Antibody variants against a rice HPt domain

The starting design is an antibody Fv whose loops sit against helices and connecting loops of its target, the HPt domain of pseudo histidine-containing phosphotransfer protein 1 from Oryza sativa subsp. japonica. All structures and binding effects here are computed, not measured, and reflect how a structure prediction model judges the interface.

Target sequence: SPNFVEEVVTLFFKDSGRLMSNIEQALEKYPRDFNRWDTYMQQLKGSCSSIGASRMKNECMSFRDSCGQGNVEGCMRSFQKVKREHAVLRQKLESY

Starting design: VH: EVQLVQSGAEVKKPGSSVKVSCKASGGSFKYALISWVRQAPGQGLEWMGGILVLYGRTNYAQKFQGRVTITADESTSTAYMELSSLRSEDTAVYYCARLSSDPGGPTWSWGQGTLVTVSS VL: NFMLTQPHSVSESPGKTVTISCTRSSGSIGSSPVYWYQQRPGSAPTTVIYRNKNRPSGVPDRFSGSIDSSSNSASLTISGLKTEDEADYYCQSVDISTKVDVFGGGTKLTVL

Modelled complex:
């Protein structure tokens, strides 16, 4: 039903916003704690998969790859791309 | 090709301060992790502190807490380390190092070093 | 904070193999990446191993790194020793809880 889809999208943006805030705080407050960073990003990636946000999911995957390699610069760059794709997705879904 | 270029050698008197610069080349300075490491004559490498440039987040070794200040200027791609209340035992070569990811993986690249001599 | 302990010096003949140990005093050696640096006299350090076992571009494959959980240590192994390998070698890791980088005391490698 239309109400069900709108409700799912609304919950996604609420949850993803909270997760992205948690990730950013972790990047600043726990530098080089790749396990902690990856744990939060795994949750965000899962949320992206649930609603089919493939562009955003791909950037989450890039972040997780950088975590596995100990690549701080890669993590920071990928997270900024996650934020950008989130904003693009929000704009598209709100205009619909 | 040089990736981190540090300022020149300095001679300082006890009680004064020194500020060493570290200019980075390469496109991702704002995402960089920069560390400062010193080496007294005949001694090993000693970590002083570091900065995560994007957030301005600094961490310092306890030994230097209160005497060291690390900063970064994104517009010039330059990191700085200032050490105050200098003593003769602060005579050392001071290195900056950058944890760099592109290309070739996340390795530490080192500057050429800056000799700071503290003498009366 | 933990400490990283290295032997003060090691020596070996050209063509042979040497292993330099780096033992962590508390917490797991595997909890954060270990780096190895080579420093020749009068020169800045250069990275020879990053993230436990990986070689940067340009580092010969006779340099290898490893981690041993049972002894809580990292090792740098240099096979086919050459006279140009004579240098000081340092291990380094990070204490994630205190956000402090820790260097080993360094090992002087002499090639006879």
């Amino acid at each position: 039903s239309p109400n069900f889809v709108e409700e799912v999208v609304t919950l996604f943006f609420k949850d993803s916003g909270r997760l992205m805030s948690n990730i950013e705080q972790a990047l600043e407050k726990y530098p080089r704690d790749f396990n902690r960073w990856d744990t939060y990003m795994q949750q965000l990636k899962g949320s992206c998969s649930s609603i089919g946000a493939s562009r955003m999911k791909n950037e989450c995957m890039s972040f997780r790859d950088s975590c596995g390699q100990g690549n701080v610069e890669g993590c920071m760059r990928s997270f900024q791309k996650v934020k950008r794709e989130h904003a693009v997705l929000r704009q598209k879904l709100e205009s619909y | 090709e040089v990736q981190l270029v540090q300022s020149g050698a300095e001679v300082k008197k006890p009680g004064s301060s020194v500020k060493v610069s570290c200019k980075a080349s390469g496109g991702s300075f704002k995402y960089a992790l920069i560390s400062w490491v010193r080496q007294a004559p005949g001694q090993g490498l000693e970590w002083m502190g570091g900065i995560l440039v994007l957030y301005g987040r600094t961490n310092y070794a306890q030994k230097f807490q209160g005497r060291v200040t690390i900063t970064a200027d994104e517009s010039t791609s330059t990191a700085y380390m200032e050490l105050s209340s200098l003593r003769s035992e602060d005579t050392a070569v001071y290195y900056c190092a950058r944890l760099s990811s592109d290309p070739g993986g996340p390795t530490w690249s080192w500057g050429q070093g800056t000799l700071v001599t503290v003498s009366s | 904070n933990f400490m990283l302990t290295q032997p003060h010096s090691v020596s070996e003949s050209p063509g042979k193999t040497v292993t330099i140990s780096c033992t962590r005093s508390s917490g797991s050696i595997g909890s954060s990446p270990v780096y190895w640096y080579q420093q020749r006299p009068g020169s800045a350090p250069t990275t020879v191993i990053y993230r436990n076992k990986n070689r940067p571009s340009g580092v010969p494959d006779r340099f290898s790194g490893s981690i041993d959980s049972s002894s809580n240590s990292a090792s740098l192994t240099i096979s086919g020793l050459k006279t140009e390998d004579e240098a000081d070698y340092y291990c380094q890791s990070v204490d994630i809880s205190t956000k402090v980088d820790v260097f080993g005391g360094g090992t002087k490698l002499t090639v006879l």

HC and LC mark the antibody's heavy and light chains, each numbered sequentially. HC Tyr31, Leu52 and Tyr55 gather around target Met76. Salt bridges join HC Arg98 to target Glu73 and LC Asp101 to target Arg32. Each design is compared with the parent sequence, meaning the best so far.

Q: HC Leu33 rests against target Arg32. What does Leu33Tyr do?

A: Predicted affinity falls, so leucine stays. Tyrosine adds a hydrogen bond to target Arg32, but HC Tyr55 loses contact with target Leu27, Glu28 and Met76. The larger ring may shift the neighboring loop out of place.

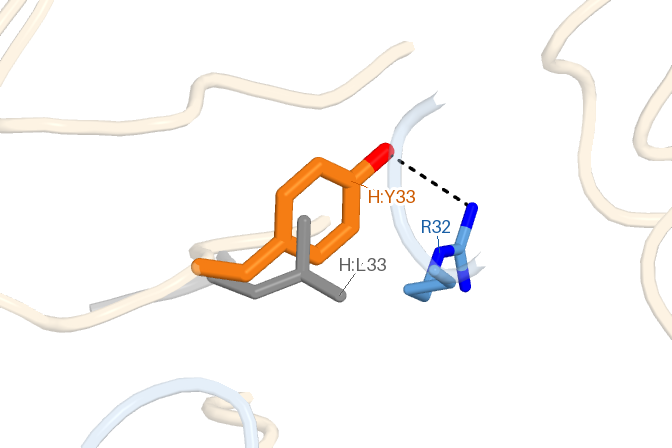
HC Leu33Tyr beside target Arg32, with the old side chain gray, the new one orange and the target blue. Dashes in these pictures mark polar contacts in a single prediction; some don't hold up in repeat predictions, and the text doesn't count them.

Q: HC Ser28 grazes target Glu73 and Arg77, HC Ser101 hydrogen-bonds to target Asn71, LC Gly30 has no lasting contact, and LC Val94 meets target Arg32. How do HC Ser28Thr, HC Ser101Pro, LC Gly30Arg and LC Val94Tyr fare together?

A: The combination is predicted to be helpful and becomes the parent sequence. HC Pro101 lies against target Glu73, while LC Tyr94 covers target Pro31 and Arg32 and hydrogen-bonds to the Pro31 backbone. HC Thr28 remains peripheral, and LC Arg30 finds no partner. A stiffer loop and broader aromatic contact may contribute, but this design cannot separate the swaps.

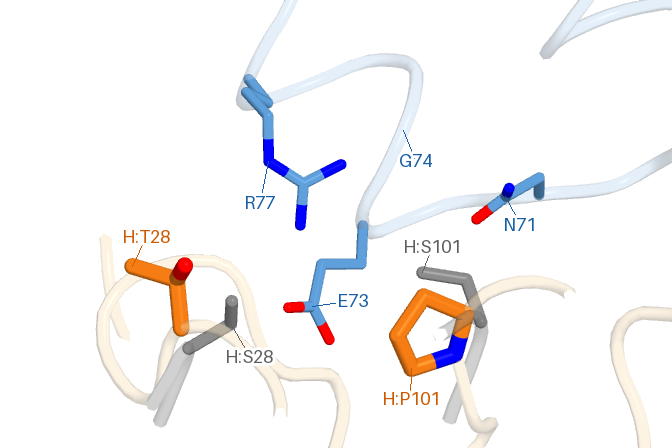
HC Ser101Pro and Ser28Thr with target Asn71, Glu73 and Arg77.

Q: HC Asp102 only brushes target Asn71. What follows when Asp102Lys reverses its charge?

A: Predicted affinity holds about level, and the swap is not kept. Lysine makes no consistent target contact, which suggests that charge matters little here.

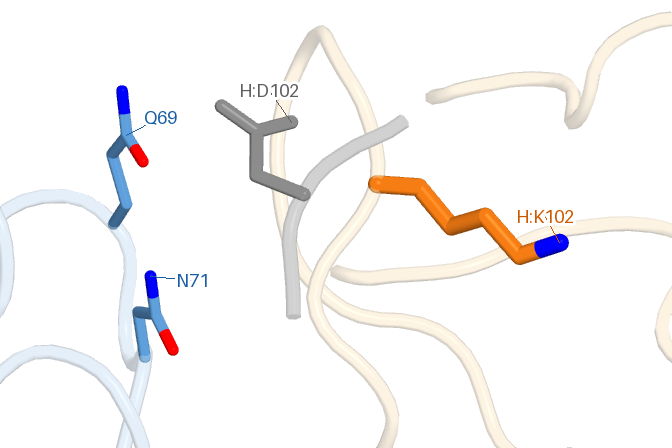
HC Asp102Lys with target Gln69 and Asn71.

Q: LC Arg51 lies against target Gln69 and Gly70, hydrogen-bonding to the Gln69 backbone. What is the effect of Arg51Thr?

A: It is predicted to be harmless but offers no gain, so arginine remains. Threonine keeps the backbone bond, which apparently needs no positive charge. Elsewhere, gains and losses may cancel: HC Tyr55, for example, leaves target Glu24 and meets Met76.

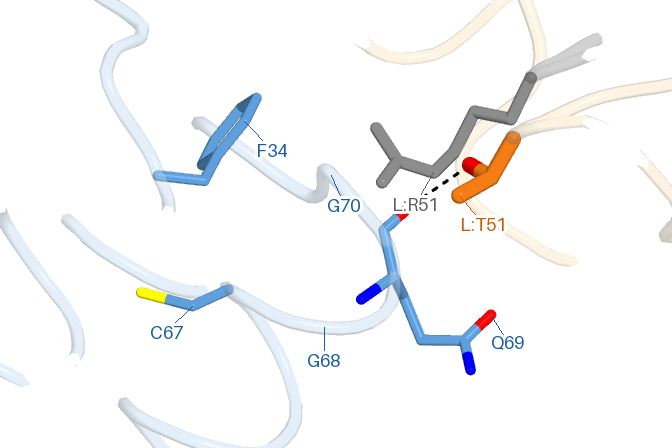
LC Arg51Thr with target Phe34, Gln69 and Gly70.

Q: HC Tyr55 hydrogen-bonds to target Glu24 and touches Leu27 and Glu28. HC Pro101 meets target Glu73, LC Tyr94 covers target Pro31 and Arg32, and LC Lys99 also touches Pro31. What comes of combining HC Tyr55Phe, HC Pro101Ser, LC Tyr94Val and LC Lys99Asn?

A: Predicted affinity falls slightly, and none is retained. HC Phe55 preserves the ring contacts but cannot hydrogen-bond to target Glu24, HC Ser101 only skims target Asn71, and LC Val94 gives up target Pro31. A new hydrogen bond from LC Asn99 to target Arg32 may partly offset these losses, though individual effects are unresolved.

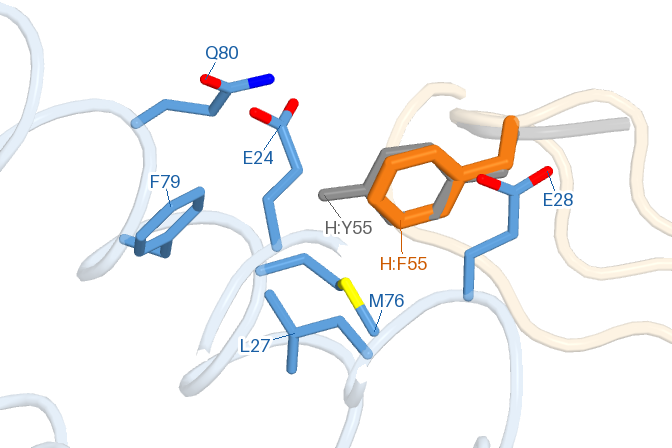
HC Tyr55Phe with target Glu24, Leu27, Glu28 and Met76.

Q: HC Thr28 sits at the fringe of target Glu73 and Arg77. What happens when Thr28Ser restores the starting residue?

A: The swap is predicted to be harmful, so threonine stays. Serine hydrogen-bonds to both residues, yet HC Leu54 loses target Met76 and HC Pro101 loses target Glu73. Threonine's methyl group may favor a loop arrangement that preserves this packing. Extra hydrogen bonds need not improve an interface.

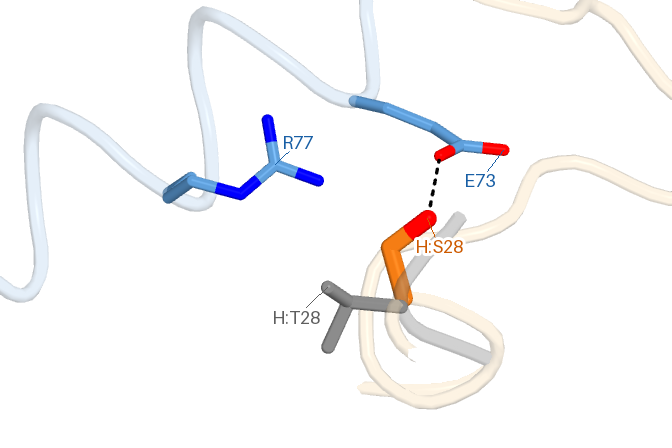
HC Thr28Ser with target Glu73 and Arg77.

Q: HC Leu54 leans on target Met76 and Gln80. How does Leu54Ser compare?

A: Predicted affinity falls, and the parent sequence stands. Serine holds neither contact, and HC Tyr55 loses its hydrogen bond to target Glu24. A small polar side chain probably leaves the nonpolar methionine poorly covered.

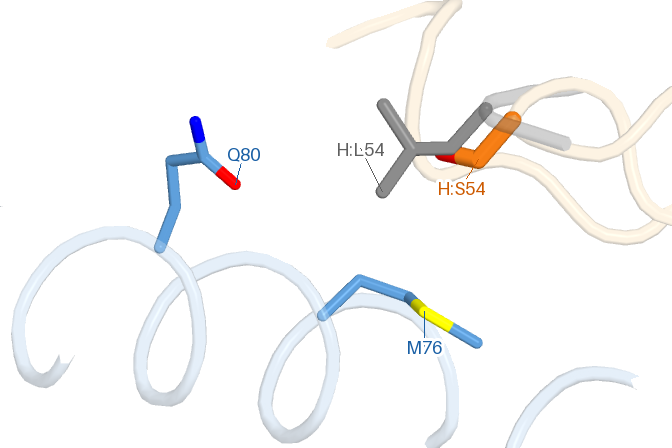
HC Leu54Ser with target Met76 and Gln80.

Q: HC Pro103 makes no sustained contact with the target. What does Pro103Ser do?

A: Predicted affinity rises slightly, and serine joins the parent sequence. It makes no regular contact either, so the contacts do not explain the gain.

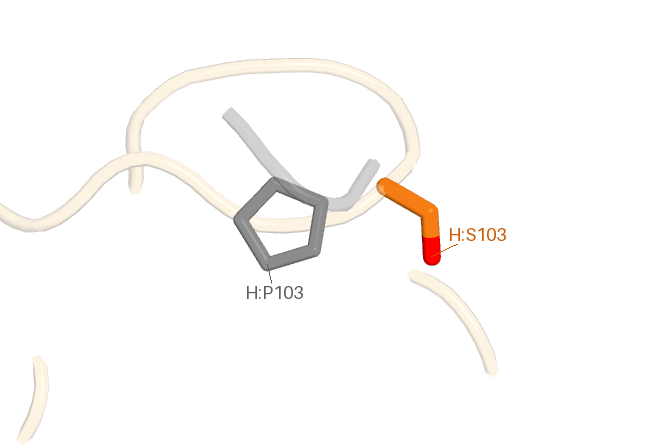
HC Pro103Ser, with no target residue close enough to draw.

Q: LC Lys53 also lacks a stable target partner. What about Lys53Ser?

A: This swap is predicted to be harmless, without benefit, and is left behind. Serine likewise stays off the target, consistent with a position that contributes little.

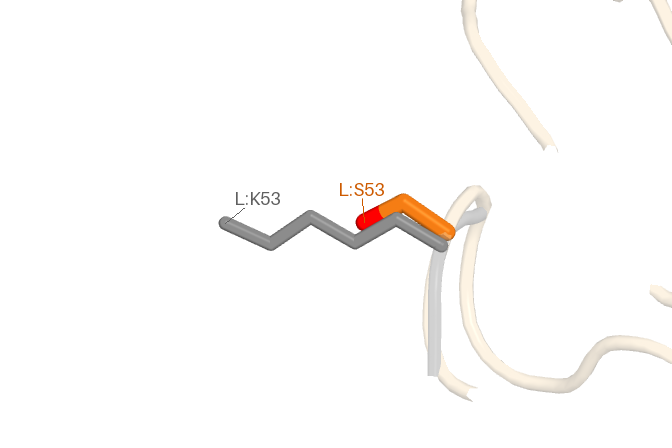
LC Lys53Ser, with no target residue within drawing range.

Q: In the current parent sequence, HC Leu54 touches target Met76. What results from Leu54Ile?

A: Predicted affinity rises, and isoleucine is carried forward. It reaches both target Met76 and Gln80, while HC Pro106 gains contact with target Gly70. Isoleucine keeps the nonpolar bulk that serine lacks, and branching nearer the backbone may fit this helix surface better.

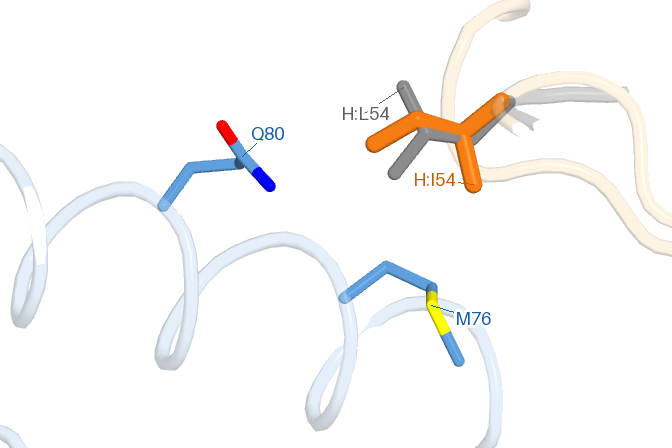
HC Leu54Ile with target Met76 and Gln80.

Q: LC Lys99 lies along target Tyr30 and Pro31. What happens with Lys99Gly?

A: Predicted affinity is essentially unchanged, and lysine is retained. The glycine backbone hydrogen-bonds to target Arg32, and HC Arg57 bonds to the backbone of target Glu28 and Lys29. These gains may balance lost packing, including that of HC Ile54.

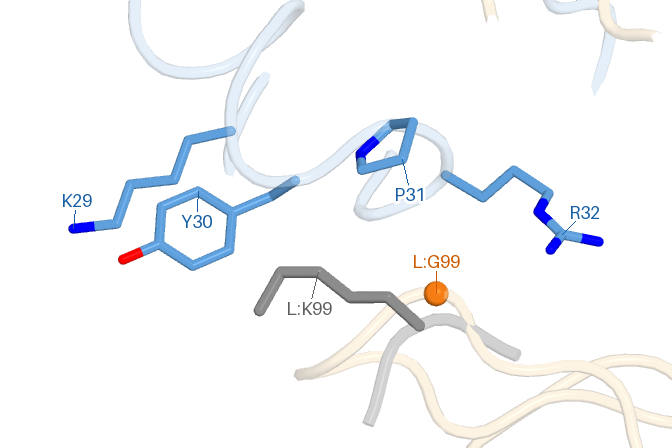
LC Lys99Gly with target Lys29, Tyr30, Pro31 and Arg32.

Q: HC Thr28 and Ser100 lightly touch target Glu73, HC Arg98 forms a salt bridge with it, and HC Ile54 covers target Met76 and Gln80. How does a design with HC Thr28Tyr, Ile54Met, Arg98His and Ser100Asn fare?

A: Predicted affinity falls sharply, and all four are dropped. HC Met54 keeps the same partners, HC Tyr28 grazes target Arg77, and HC Asn100 meets target Val72. HC His98, likely uncharged, replaces the salt bridge with a hydrogen bond. That is a plausible cost, but no swap is isolated.

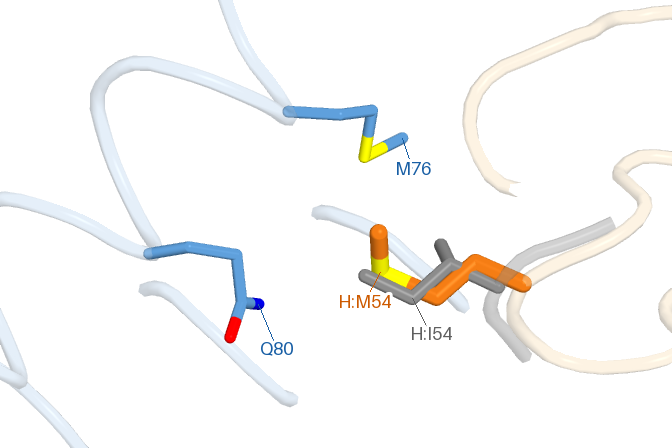
HC Ile54Met with target Met76 and Gln80.

Q: HC Tyr31 spans target Glu73, Met76, Arg77 and Gln80, and HC Tyr55 meets target Glu24, Leu27 and Glu28. LC Arg51 contacts target Gln69, and LC Lys99 touches target Tyr30 and Pro31. What do HC Tyr31Trp, HC Tyr55Arg, LC Arg51His and LC Lys99Trp do together?

A: They are predicted to be very harmful, leaving the parent sequence in place. HC Trp31 keeps its partners, LC His51 bonds to the target Gly68 backbone, and LC Trp99 touches target Pro31. HC Arg55 forms salt bridges with target Glu24 and Glu28 but loses Leu27. Those charge pairs may not repay the lost ring packing, or the tryptophans may crowd the interface; the cause remains uncertain.

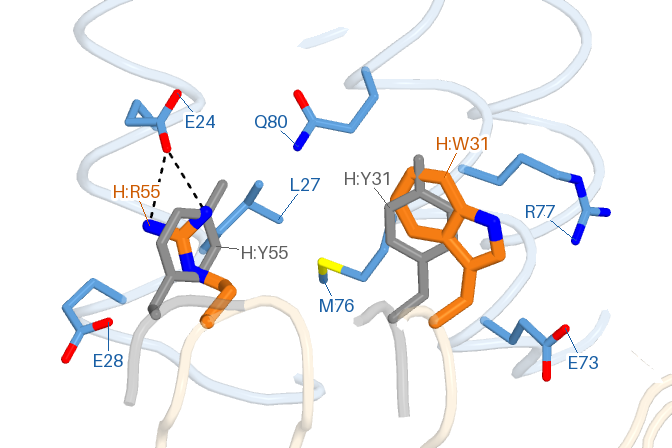
HC Tyr55Arg and Tyr31Trp with target Glu24, Leu27, Glu28, Glu73, Met76, Arg77 and Gln80.

Q: HC Pro106 sits against target Gly70 and Asn71. What is the effect of Pro106Leu?

A: Predicted affinity falls, so proline stays. Leucine touches the same residues, but LC Tyr94 loses its packing against target Pro31. Proline's compact, rigid ring may help position the surrounding loops.

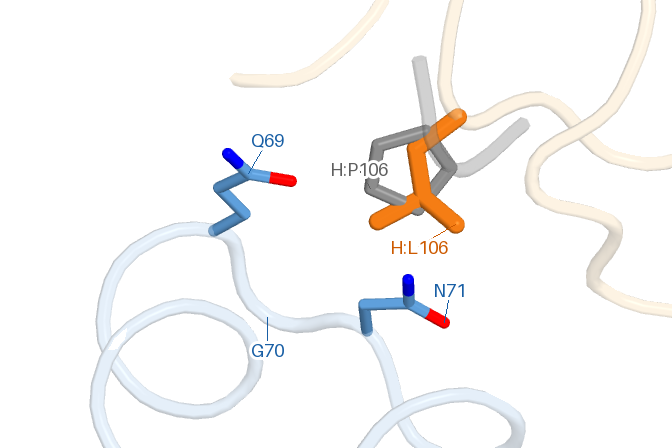
HC Pro106Leu with target Gln69, Gly70 and Asn71.

The best design overall carries HC Ser28Thr, Leu54Ile, Ser101Pro and Pro103Ser, with LC Gly30Arg and Val94Tyr. Its predicted affinity is far above that of the start, and its interface is modelled with confidence.

Final sequence: VH: EVQLVQSGAEVKKPGSSVKVSCKASGGTFKYALISWVRQAPGQGLEWMGGILVIYGRTNYAQKFQGRVTITADESTSTAYMELSSLRSEDTAVYYCARLSPDSGGPTWSWGQGTLVTVSS VL: NFMLTQPHSVSESPGKTVTISCTRSSGSIRSSPVYWYQQRPGSAPTTVIYRNKNRPSGVPDRFSGSIDSSSNSASLTISGLKTEDEADYYCQSYDISTKVDVFGGGTKLTVL

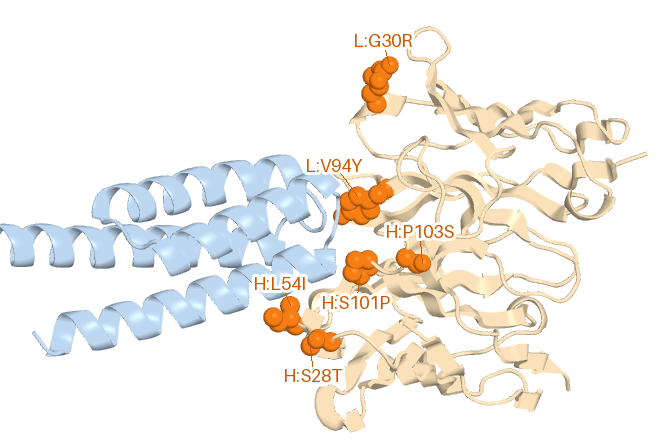
The whole final complex, with the target pale blue, the antibody pale orange and side chains that differ from the start as orange spheres.

Against this target, the predictions favor aromatic and nonpolar cover around target Met76 and the adjacent helix, supplied by HC Tyr31, Leu52, Ile54 and Tyr55. The favored design also pairs HC Arg98 with target Glu73 and LC Asp101 with target Arg32, and lays LC Tyr94 over target Pro31, although none of these three is tested alone. Single swaps support isoleucine at HC 54, leucine over tyrosine at HC 33, threonine over serine at HC 28, proline over leucine at HC 106 and, slightly, serine at HC 103.

HC 102 and LC 51, 53 and 99 tolerate the single swaps tried. The predictions argue against a small polar residue at HC 54 and, less certainly, against giving up the HC Arg98 salt bridge or the HC Tyr55 ring. They do not reward new polar bonds that come at the expense of existing packing.